# Side-chain requirements for a minibinder against a bacterial DUF309 protein

The surface covered by the binder lay mostly on the helices of a bacterial DUF309 domain-containing protein, with contributions from neighbouring loops. It mixed exposed aromatic side chains with histidines and charged groups, and the 71-residue minibinder lay against it with two helices. All structures were modelled and all effects on binding were estimated from them, without experimental testing.

Target sequence: MSDLERKLYYDGITLFNEHEFFDAHEAWEDIWHMAYGKKYYFYQGLIQCSVALEHYRRSNPRGVLSLFRTYNQKFAHVAEHEVFMGLEIKSFLEAMRTVLAPVLDADPVPEKGAIQLDPSRAPKIALKYDPFATGEASIYSRPS

Starting binder sequence: EEEDEELTEEERRQRAFPDLFRKRKEELLAEFEKKNGRKFSSEEKRDLFVMEAYKLYSQDGDEEEEEEEEQ

Computed backbone of the complex, before any changes:
Amino acid sequence: MSDLERKLYYDGITLFNEHEFFDAHEAWEDIWHMAYGKKYYFYQGLIQCSVALEHYRRSNPRGVLSLFRTYNQKFAHVAEHEVFMGLEIKSFLEAMRTVLAPVLDADPVPEKGAIQLDPSRAPKIALKYDPFATGEASIYSRPS
Amino acid sequence: EEEDEELTEEERRQRAFPDLFRKRKEELLAEFEKKNGRKFSSEEKRDLFVMEAYKLYSQDGDEEEEEEEEQ
Repeated sequence: MSDLERKLYYDGITLFNEHEFFDAHEAWEDIWHMAYGKKYYFYQGLIQCSVALEHYRRSNPRGVLSLFRTYNQKFAHVAEHEVFMGLEIKSFLEAMRTVLAPVLDADPVPEKGAIQLDPSRAPKIALKYDPFATGEASIYSRPS
Repeated sequence: EEEDEELTEEERRQRAFPDLFRKRKEELLAEFEKKNGRKFSSEEKRDLFVMEAYKLYSQDGDEEEEEEEEQ
């Protein structure tokens, strides 16, 4: 279980950093089906971030706006942590806001097709530590 | 001493919702394949889920409990 979770977490990060946002979300979705507590919301938030970028790449600003709202709701469940599962939460969310800003700050909402992600601006995930080596991942697992 | 005594109510929801979410995506796919009279390729499934199912990705935290409880 933890070997599979570790693999999928890092596969998702690698795919996200390669701008394969749909595939990243699928890797994290497989973990999400097994997650409880804070990790449930954390993975759900990562999924929604990746899908938001996929919508942005596809020039669908309404999808970006919807997912921006909900992934912030999900990450609020882990916002007390400066770093969670190796991810600097505030810095990541700020980087996401920055890349999405052309859609978020537009008034009126851009039309479909009018604006799209510049892939070179997409944030990259670089974990501060391996949460599976530190034992953090086990802390947030369902107790046995 | 109920069936899921080890699980909190929140944990039960967390176990259940991803399965319902997956079921909703499978139902959407089946509806579109029936409408089109054929199976979709992996790429067509990707397009469908990104472009047609994004509300499922964006609203699952706000309204999921109410709709699921009422069924």

Each variant carried one binder mutation and was compared with the parent sequence, meaning the best design up to that point.

## 1. Gln59Lys

The binder bearing Gln59Lys was predicted to perform like the parent sequence, which was retained. Neither side chain at this position in the second helix made steady contact with the target, so the added positive charge apparently had little to act on.

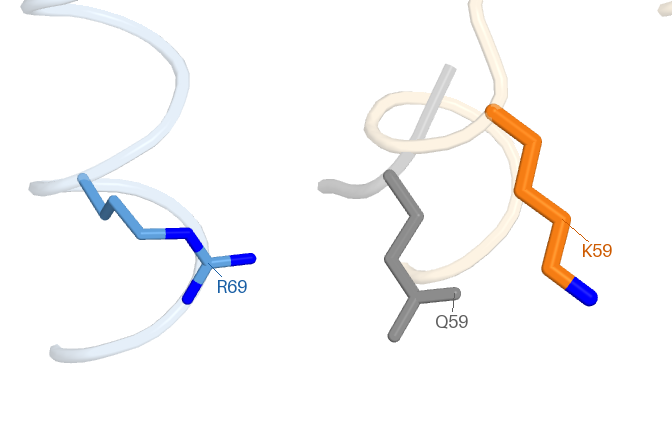
Gln59Lys near target Arg69, with the old side chain in gray, the new one in orange and target residues in blue. Only one of the repeated predictions is pictured each time, with dashes for its possible hydrogen bonds; the description keeps to bonds found in a majority of the models.

## 2. Arg46Leu

Predicted binding went down with Arg46Leu, and the mutation was discarded. In the second helix, arginine had packed against target Phe22 and formed a salt bridge with target Asp23. Leucine kept the Phe22 contact and reached target Glu54 and Arg58, but this nonpolar packing evidently did not make up for the charge pair.

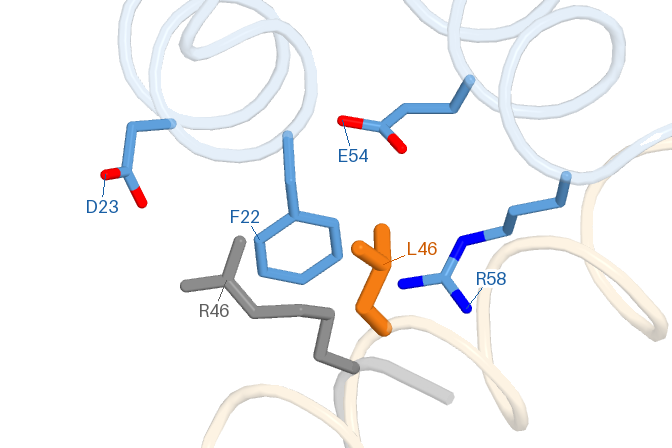
Arg46Leu with target Phe22, Asp23, Glu54 and Arg58.

## 3. Tyr57Met

For the Tyr57Met variant, modelled binding persisted essentially unchanged, and tyrosine was kept. This second-helix residue had hydrogen-bonded to target His25 and packed against His25 and Val51, while its backbone bonded to target Gln48. Methionine instead rested against target Trp32, Ile47 and Gln48, suggesting that a flexible hydrophobic chain could find comparable contacts nearby.

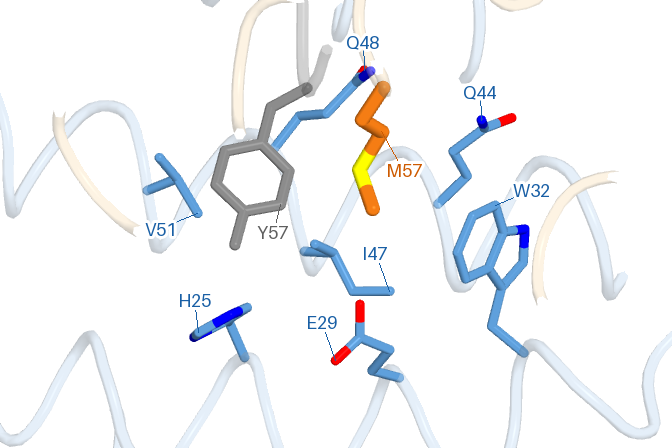
Tyr57Met with target His25, Trp32, Ile47, Gln48 and Val51.

## 4. Gln14Glu

With Gln14Glu, the binder was expected to bind worse, and the parent sequence stood. In the first helix, glutamine had packed against target Tyr36 and Tyr40 and hydrogen-bonded to the backbone of target Gly37. The variant could not be placed reliably on the target. Glutamate has nearly the same shape but is charged and cannot donate a hydrogen bond, which may explain the loss.

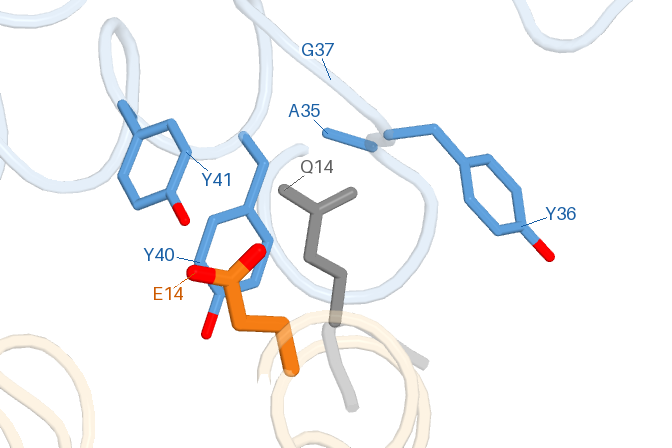
Gln14Glu, overlaid on the parent pose, with target Tyr36, Gly37 and Tyr40.

## 5. Arg15Val

The prediction placed Arg15Val below the parent sequence, so it was not adopted. This first-helix arginine had both packed against and hydrogen-bonded to target Tyr36. Valine preserved only the packing, which suggested that polar bonding contributed here.

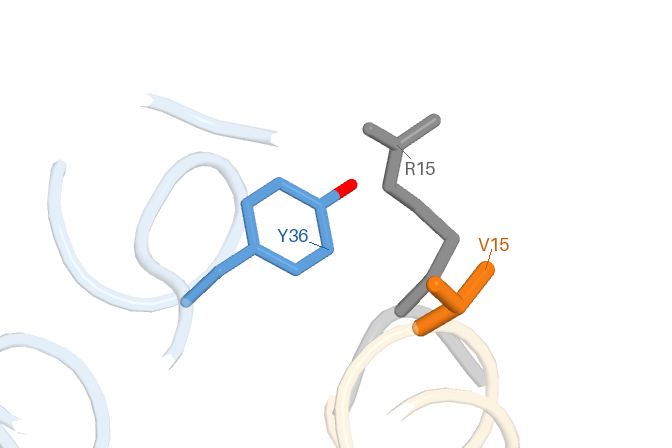
Arg15Val with target Tyr36.

## 6. Pro18Val

The binder bearing Pro18Val was predicted to outperform the parent sequence and replaced it. Valine packed against the same target residues as proline: Trp32, His33 and Tyr40. Nearby, binder Arg15 exchanged its hydrogen bond to target Tyr36 for bonds to the backbone of target His33 and Ala35, while binder Tyr57 stopped packing against target His25. Proline lacks the amide hydrogen that a helix uses, so valine may have regularised the first helix while filling the same space.

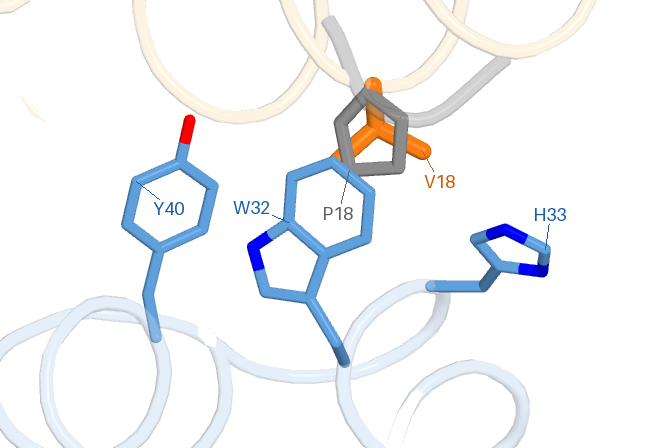
Pro18Val with target Trp32, His33 and Tyr40.

## 7. Phe17Leu

Predicted binding fell sharply with Phe17Leu, which was rejected. Phenylalanine in the first helix had packed against target Trp32, whereas leucine found no stable partner. The binder shifted, and its Glu11 left target Tyr36 and Arg142 for Tyr40 and Tyr41. The ring-to-ring contact therefore seemed to help hold the helix in position.

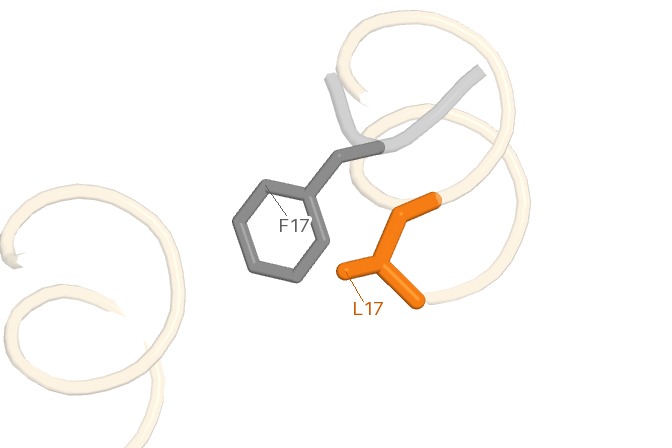
Phe17Leu, with the parent overlaid on the variant pose and no target residue close enough to be drawn.

## 8. Arg15Trp

For the Arg15Trp variant, modelled binding deteriorated, and arginine was kept. Tryptophan retained the hydrogen bond to the backbone of target Ala35 but lost the bond to His33 and the packing against Tyr36. Binder Leu7 also lost contact with target Tyr36. The rigid indole probably fitted this loop less well than the flexible arginine.

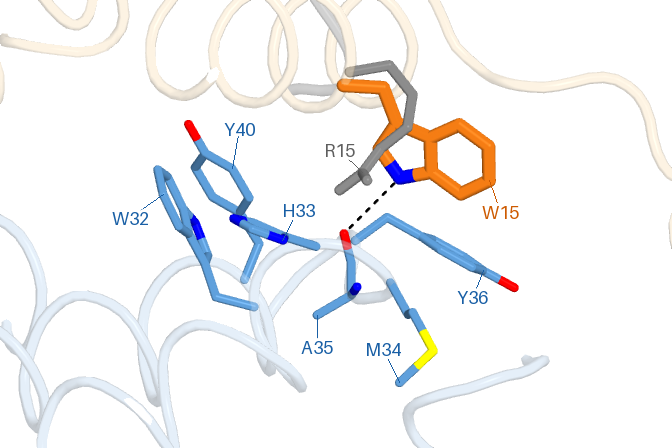
Arg15Trp with target His33, Ala35 and Tyr36.

## 9. Arg15Asn

With Arg15Asn, the binder was expected to bind about equally well, leaving the parent sequence in place. Asparagine gave up the bonds to the target backbone at His33 and Ala35, but it hydrogen-bonded to target Tyr36 and still packed against it. A positive charge thus appeared unnecessary when a polar side chain supplied both kinds of contact.

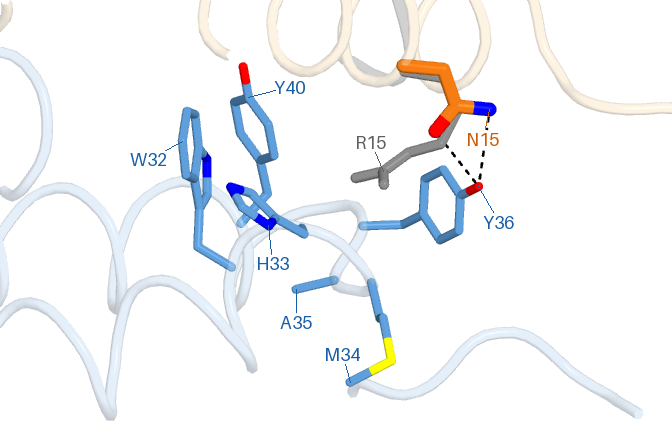
Arg15Asn with target His33, Ala35 and Tyr36.

## 10. Gln14Trp

The prediction placed Gln14Trp far below the parent sequence, and it was discarded. No dependable binding arrangement emerged, so new contacts could not be assigned. The indole was plausibly too large for the space that glutamine had occupied beside target Tyr36, Gly37 and Tyr40.

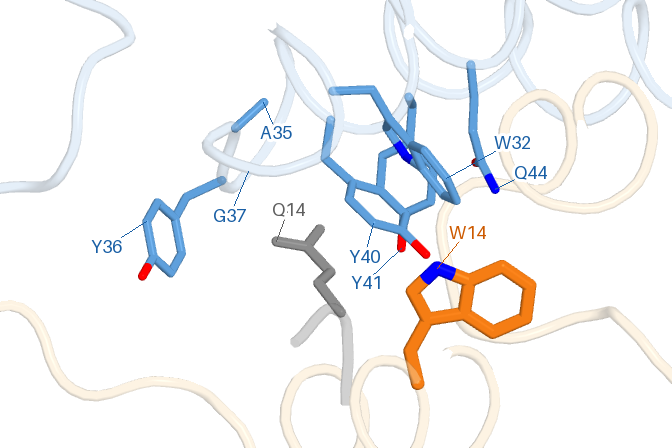
Gln14Trp, overlaid on the parent pose, with target Trp32, Tyr36, Gly37 and Tyr40.

## 11. Gln14Phe

The binder bearing Gln14Phe was predicted to underperform the parent sequence by a wide margin and was not retained. Phenylalanine packed against target Trp32, abandoning the contacts that glutamine had made with Tyr36, Gly37 and Tyr40. The binder moved, and its Leu7 and Glu11 lost touch with target Arg142. The new aromatic contact apparently could not replace the polar anchor at the loop.

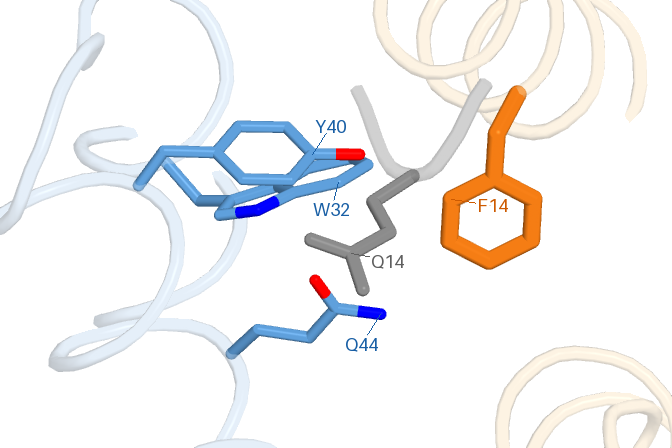
Gln14Phe, with the parent overlaid on the variant pose, beside target Trp32, Tyr40 and Gln44.

## 12. Asp47Tyr

Predicted binding stayed roughly level with Asp47Tyr, so aspartate remained. Its salt bridge from the second helix to target Arg58 gave way to glancing contacts between tyrosine and target Arg58 and Lys112. Binder Val50 also stopped packing against that arginine. The salt bridge seemed dispensable, perhaps because exposed charges are already well satisfied by water.

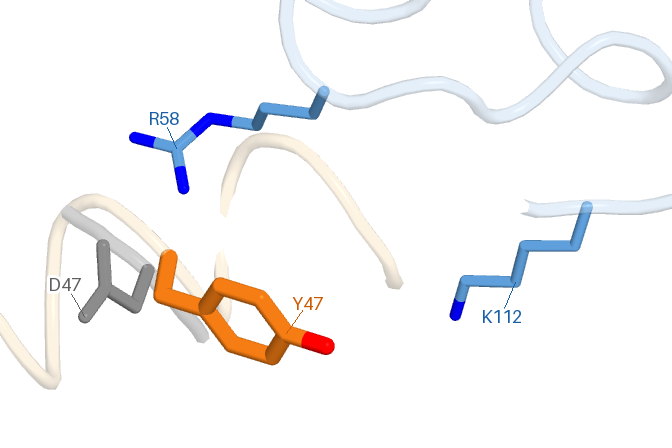
Asp47Tyr with target Arg58 and Lys112.

## 13. Gln14Tyr

For the Gln14Tyr variant, modelled binding deteriorated severely, and glutamine was kept. The position of the binder on the target became uncertain. Although tyrosine can donate a hydrogen bond, its hydroxyl sits at the end of a bulky ring and probably could not reproduce the fit of glutamine against the backbone of target Gly37.

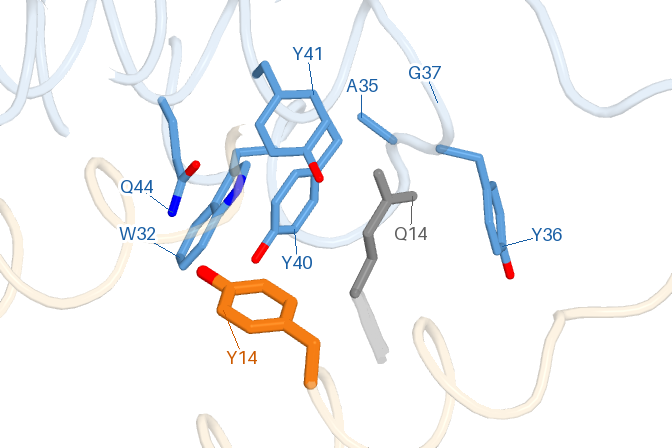
Gln14Tyr, overlaid on the parent pose, with target Trp32, Tyr36, Gly37 and Tyr40.

## 14. Val50Ser

With Val50Ser, the binder was expected to bind worse, and the mutation was dropped. Valine in the second helix had nestled among target Phe22, Glu54, His55 and Arg58. Serine kept only the hydrogen bond from the binder backbone to His55, most likely because it was too small and polar to fill this hollow.

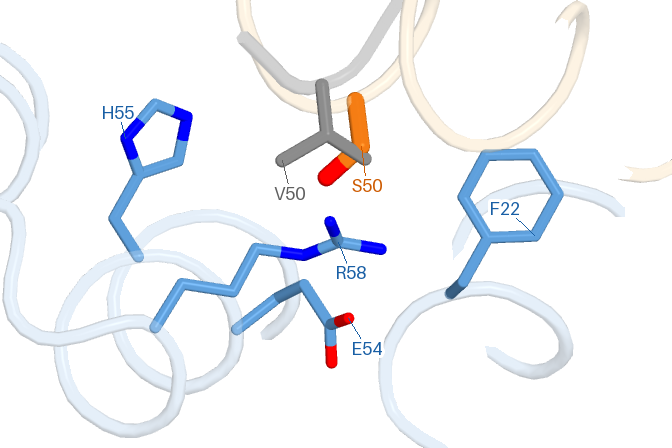
Val50Ser with target Phe22, Glu54, His55 and Arg58.

## 15. Arg15Tyr

The prediction placed Arg15Tyr far below the parent sequence, which was retained. Tyrosine packed against target Tyr36 but lost the bonds to the backbone of His33 and Ala35, and binder Gln14 no longer packed against Tyr36. Losing polar bonds while disturbing a sensitive neighbour may account for the size of the decline.

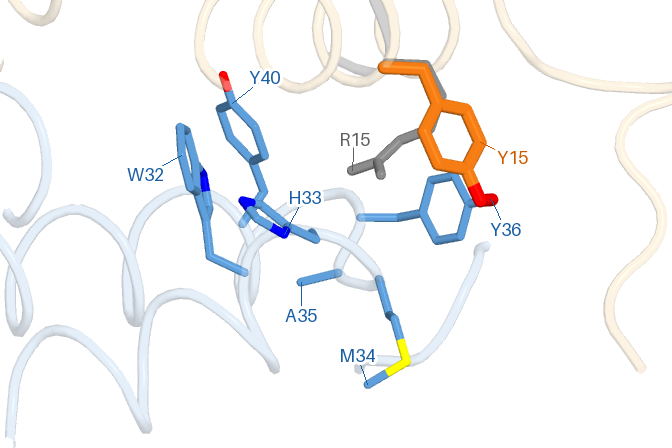
Arg15Tyr with target His33, Ala35 and Tyr36.

## 16. Arg46Phe

The binder bearing Arg46Phe was predicted to underperform the parent sequence and was set aside. Phenylalanine lost the salt bridge to target Asp23 and packed against target Phe22, Glu54, His55 and Arg58. Binder Val50 meanwhile lost most of its packing on that same patch, so the ring appeared to displace an existing contact as well as removing the charge pair.

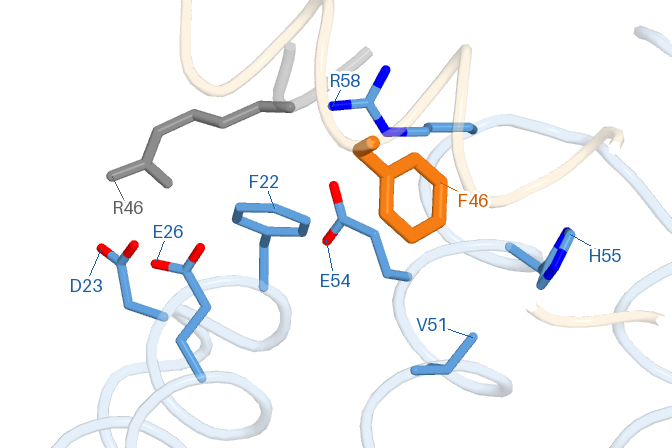
Arg46Phe with target Phe22, Asp23, Glu54, His55 and Arg58.

## 17. Glu43Gln

Predicted binding went up with Glu43Gln, and this variant became the parent sequence. Glutamate in the second helix had made no steady target contact, and glutamine only grazed target Arg58. Further along the helix, binder Tyr57 gained packing against target Thr70. These contacts did not clearly explain the gain, although removing a negative charge from a very acidic binder may have helped.

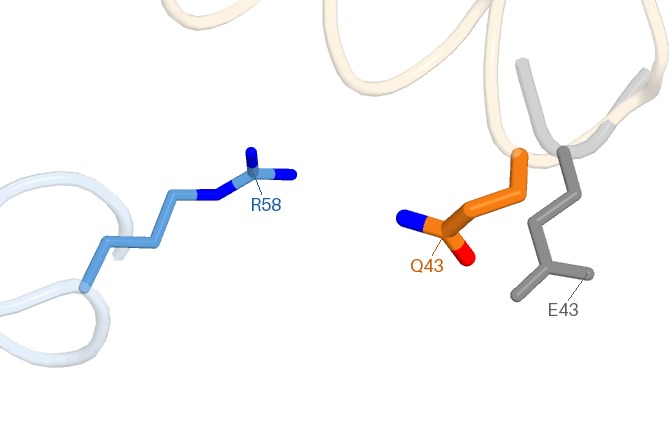
Glu43Gln with target Arg58.

## 18. Leu56Asp

For the Leu56Asp variant, modelled binding deteriorated greatly, and leucine was kept. Neither residue made steady contact with the target from this second-helix position, yet binder Phe49 lost its packing against target Phe22, as did binder Tyr57 against target Thr70. The effect was presumably indirect, since aspartate favors helices less than leucine and cannot support hydrophobic packing within the binder.

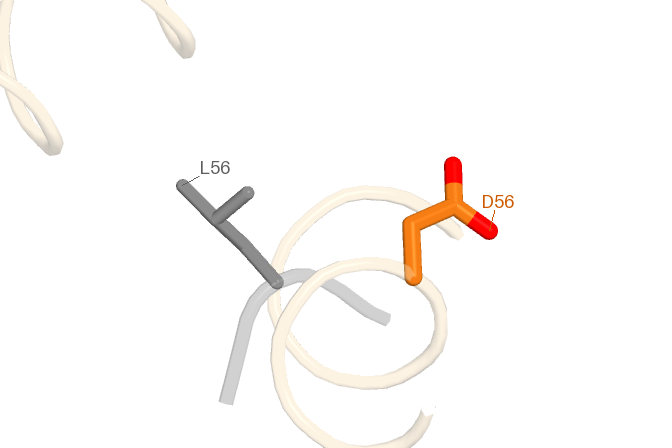
Leu56Asp, with the parent overlaid on the variant pose and no target residue close enough to be drawn.

## The resulting design and the preferences of the target

The best design carried Pro18Val and Glu43Gln. It was predicted to bind far better than the starting sequence, and its interface was modelled with confidence.

Final binder sequence: EEEDEELTEEERRQRAFVDLFRKRKEELLAEFEKKNGRKFSSQEKRDLFVMEAYKLYSQDGDEEEEEEEEQ

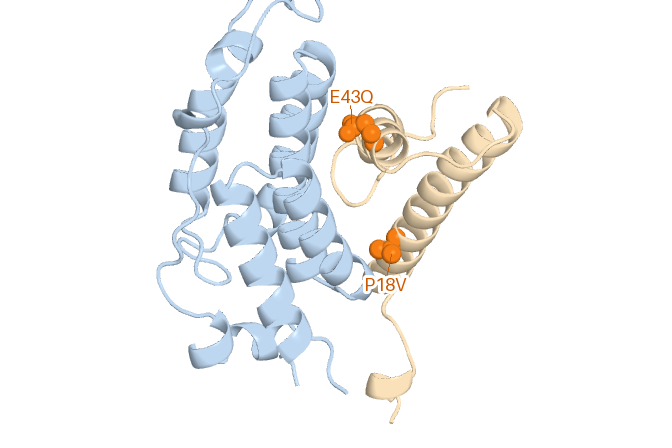
The final complex, with the target in pale blue, the binder in pale orange and the side chains at Val18 and Gln43 as orange spheres.

On the first helix, the predictions favored glutamine at binder position 14, where its neutral amide bonded to the backbone of target Gly37 beside Tyr36 and Tyr40. Position 15 suited arginine or asparagine, each combining hydrogen bonding with packing against target Tyr36. Target Trp32 was best met by phenylalanine at position 17 and by valine rather than proline at position 18.

On the second helix, the predictions favored arginine at position 46 for target Asp23 and Phe22, and a compact hydrophobic residue at position 50 beside target Phe22 and His55. Away from the main contacts, they preferred glutamine to glutamate at position 43 and leucine to aspartate at position 56. Positions 47, 57 and 59 each tolerated the one replacement tried.

The changes to avoid, according to the models, were aromatic rings at positions 14 and 15, a negative charge at 14 or 56, purely nonpolar side chains at 15 or 46, and smaller residues that gave up the packing at 17 or 50. Despite the many exposed rings on this target, the predictions favored keeping well-placed polar bonds and close-fitting hydrophobic contacts over adding aromatic bulk.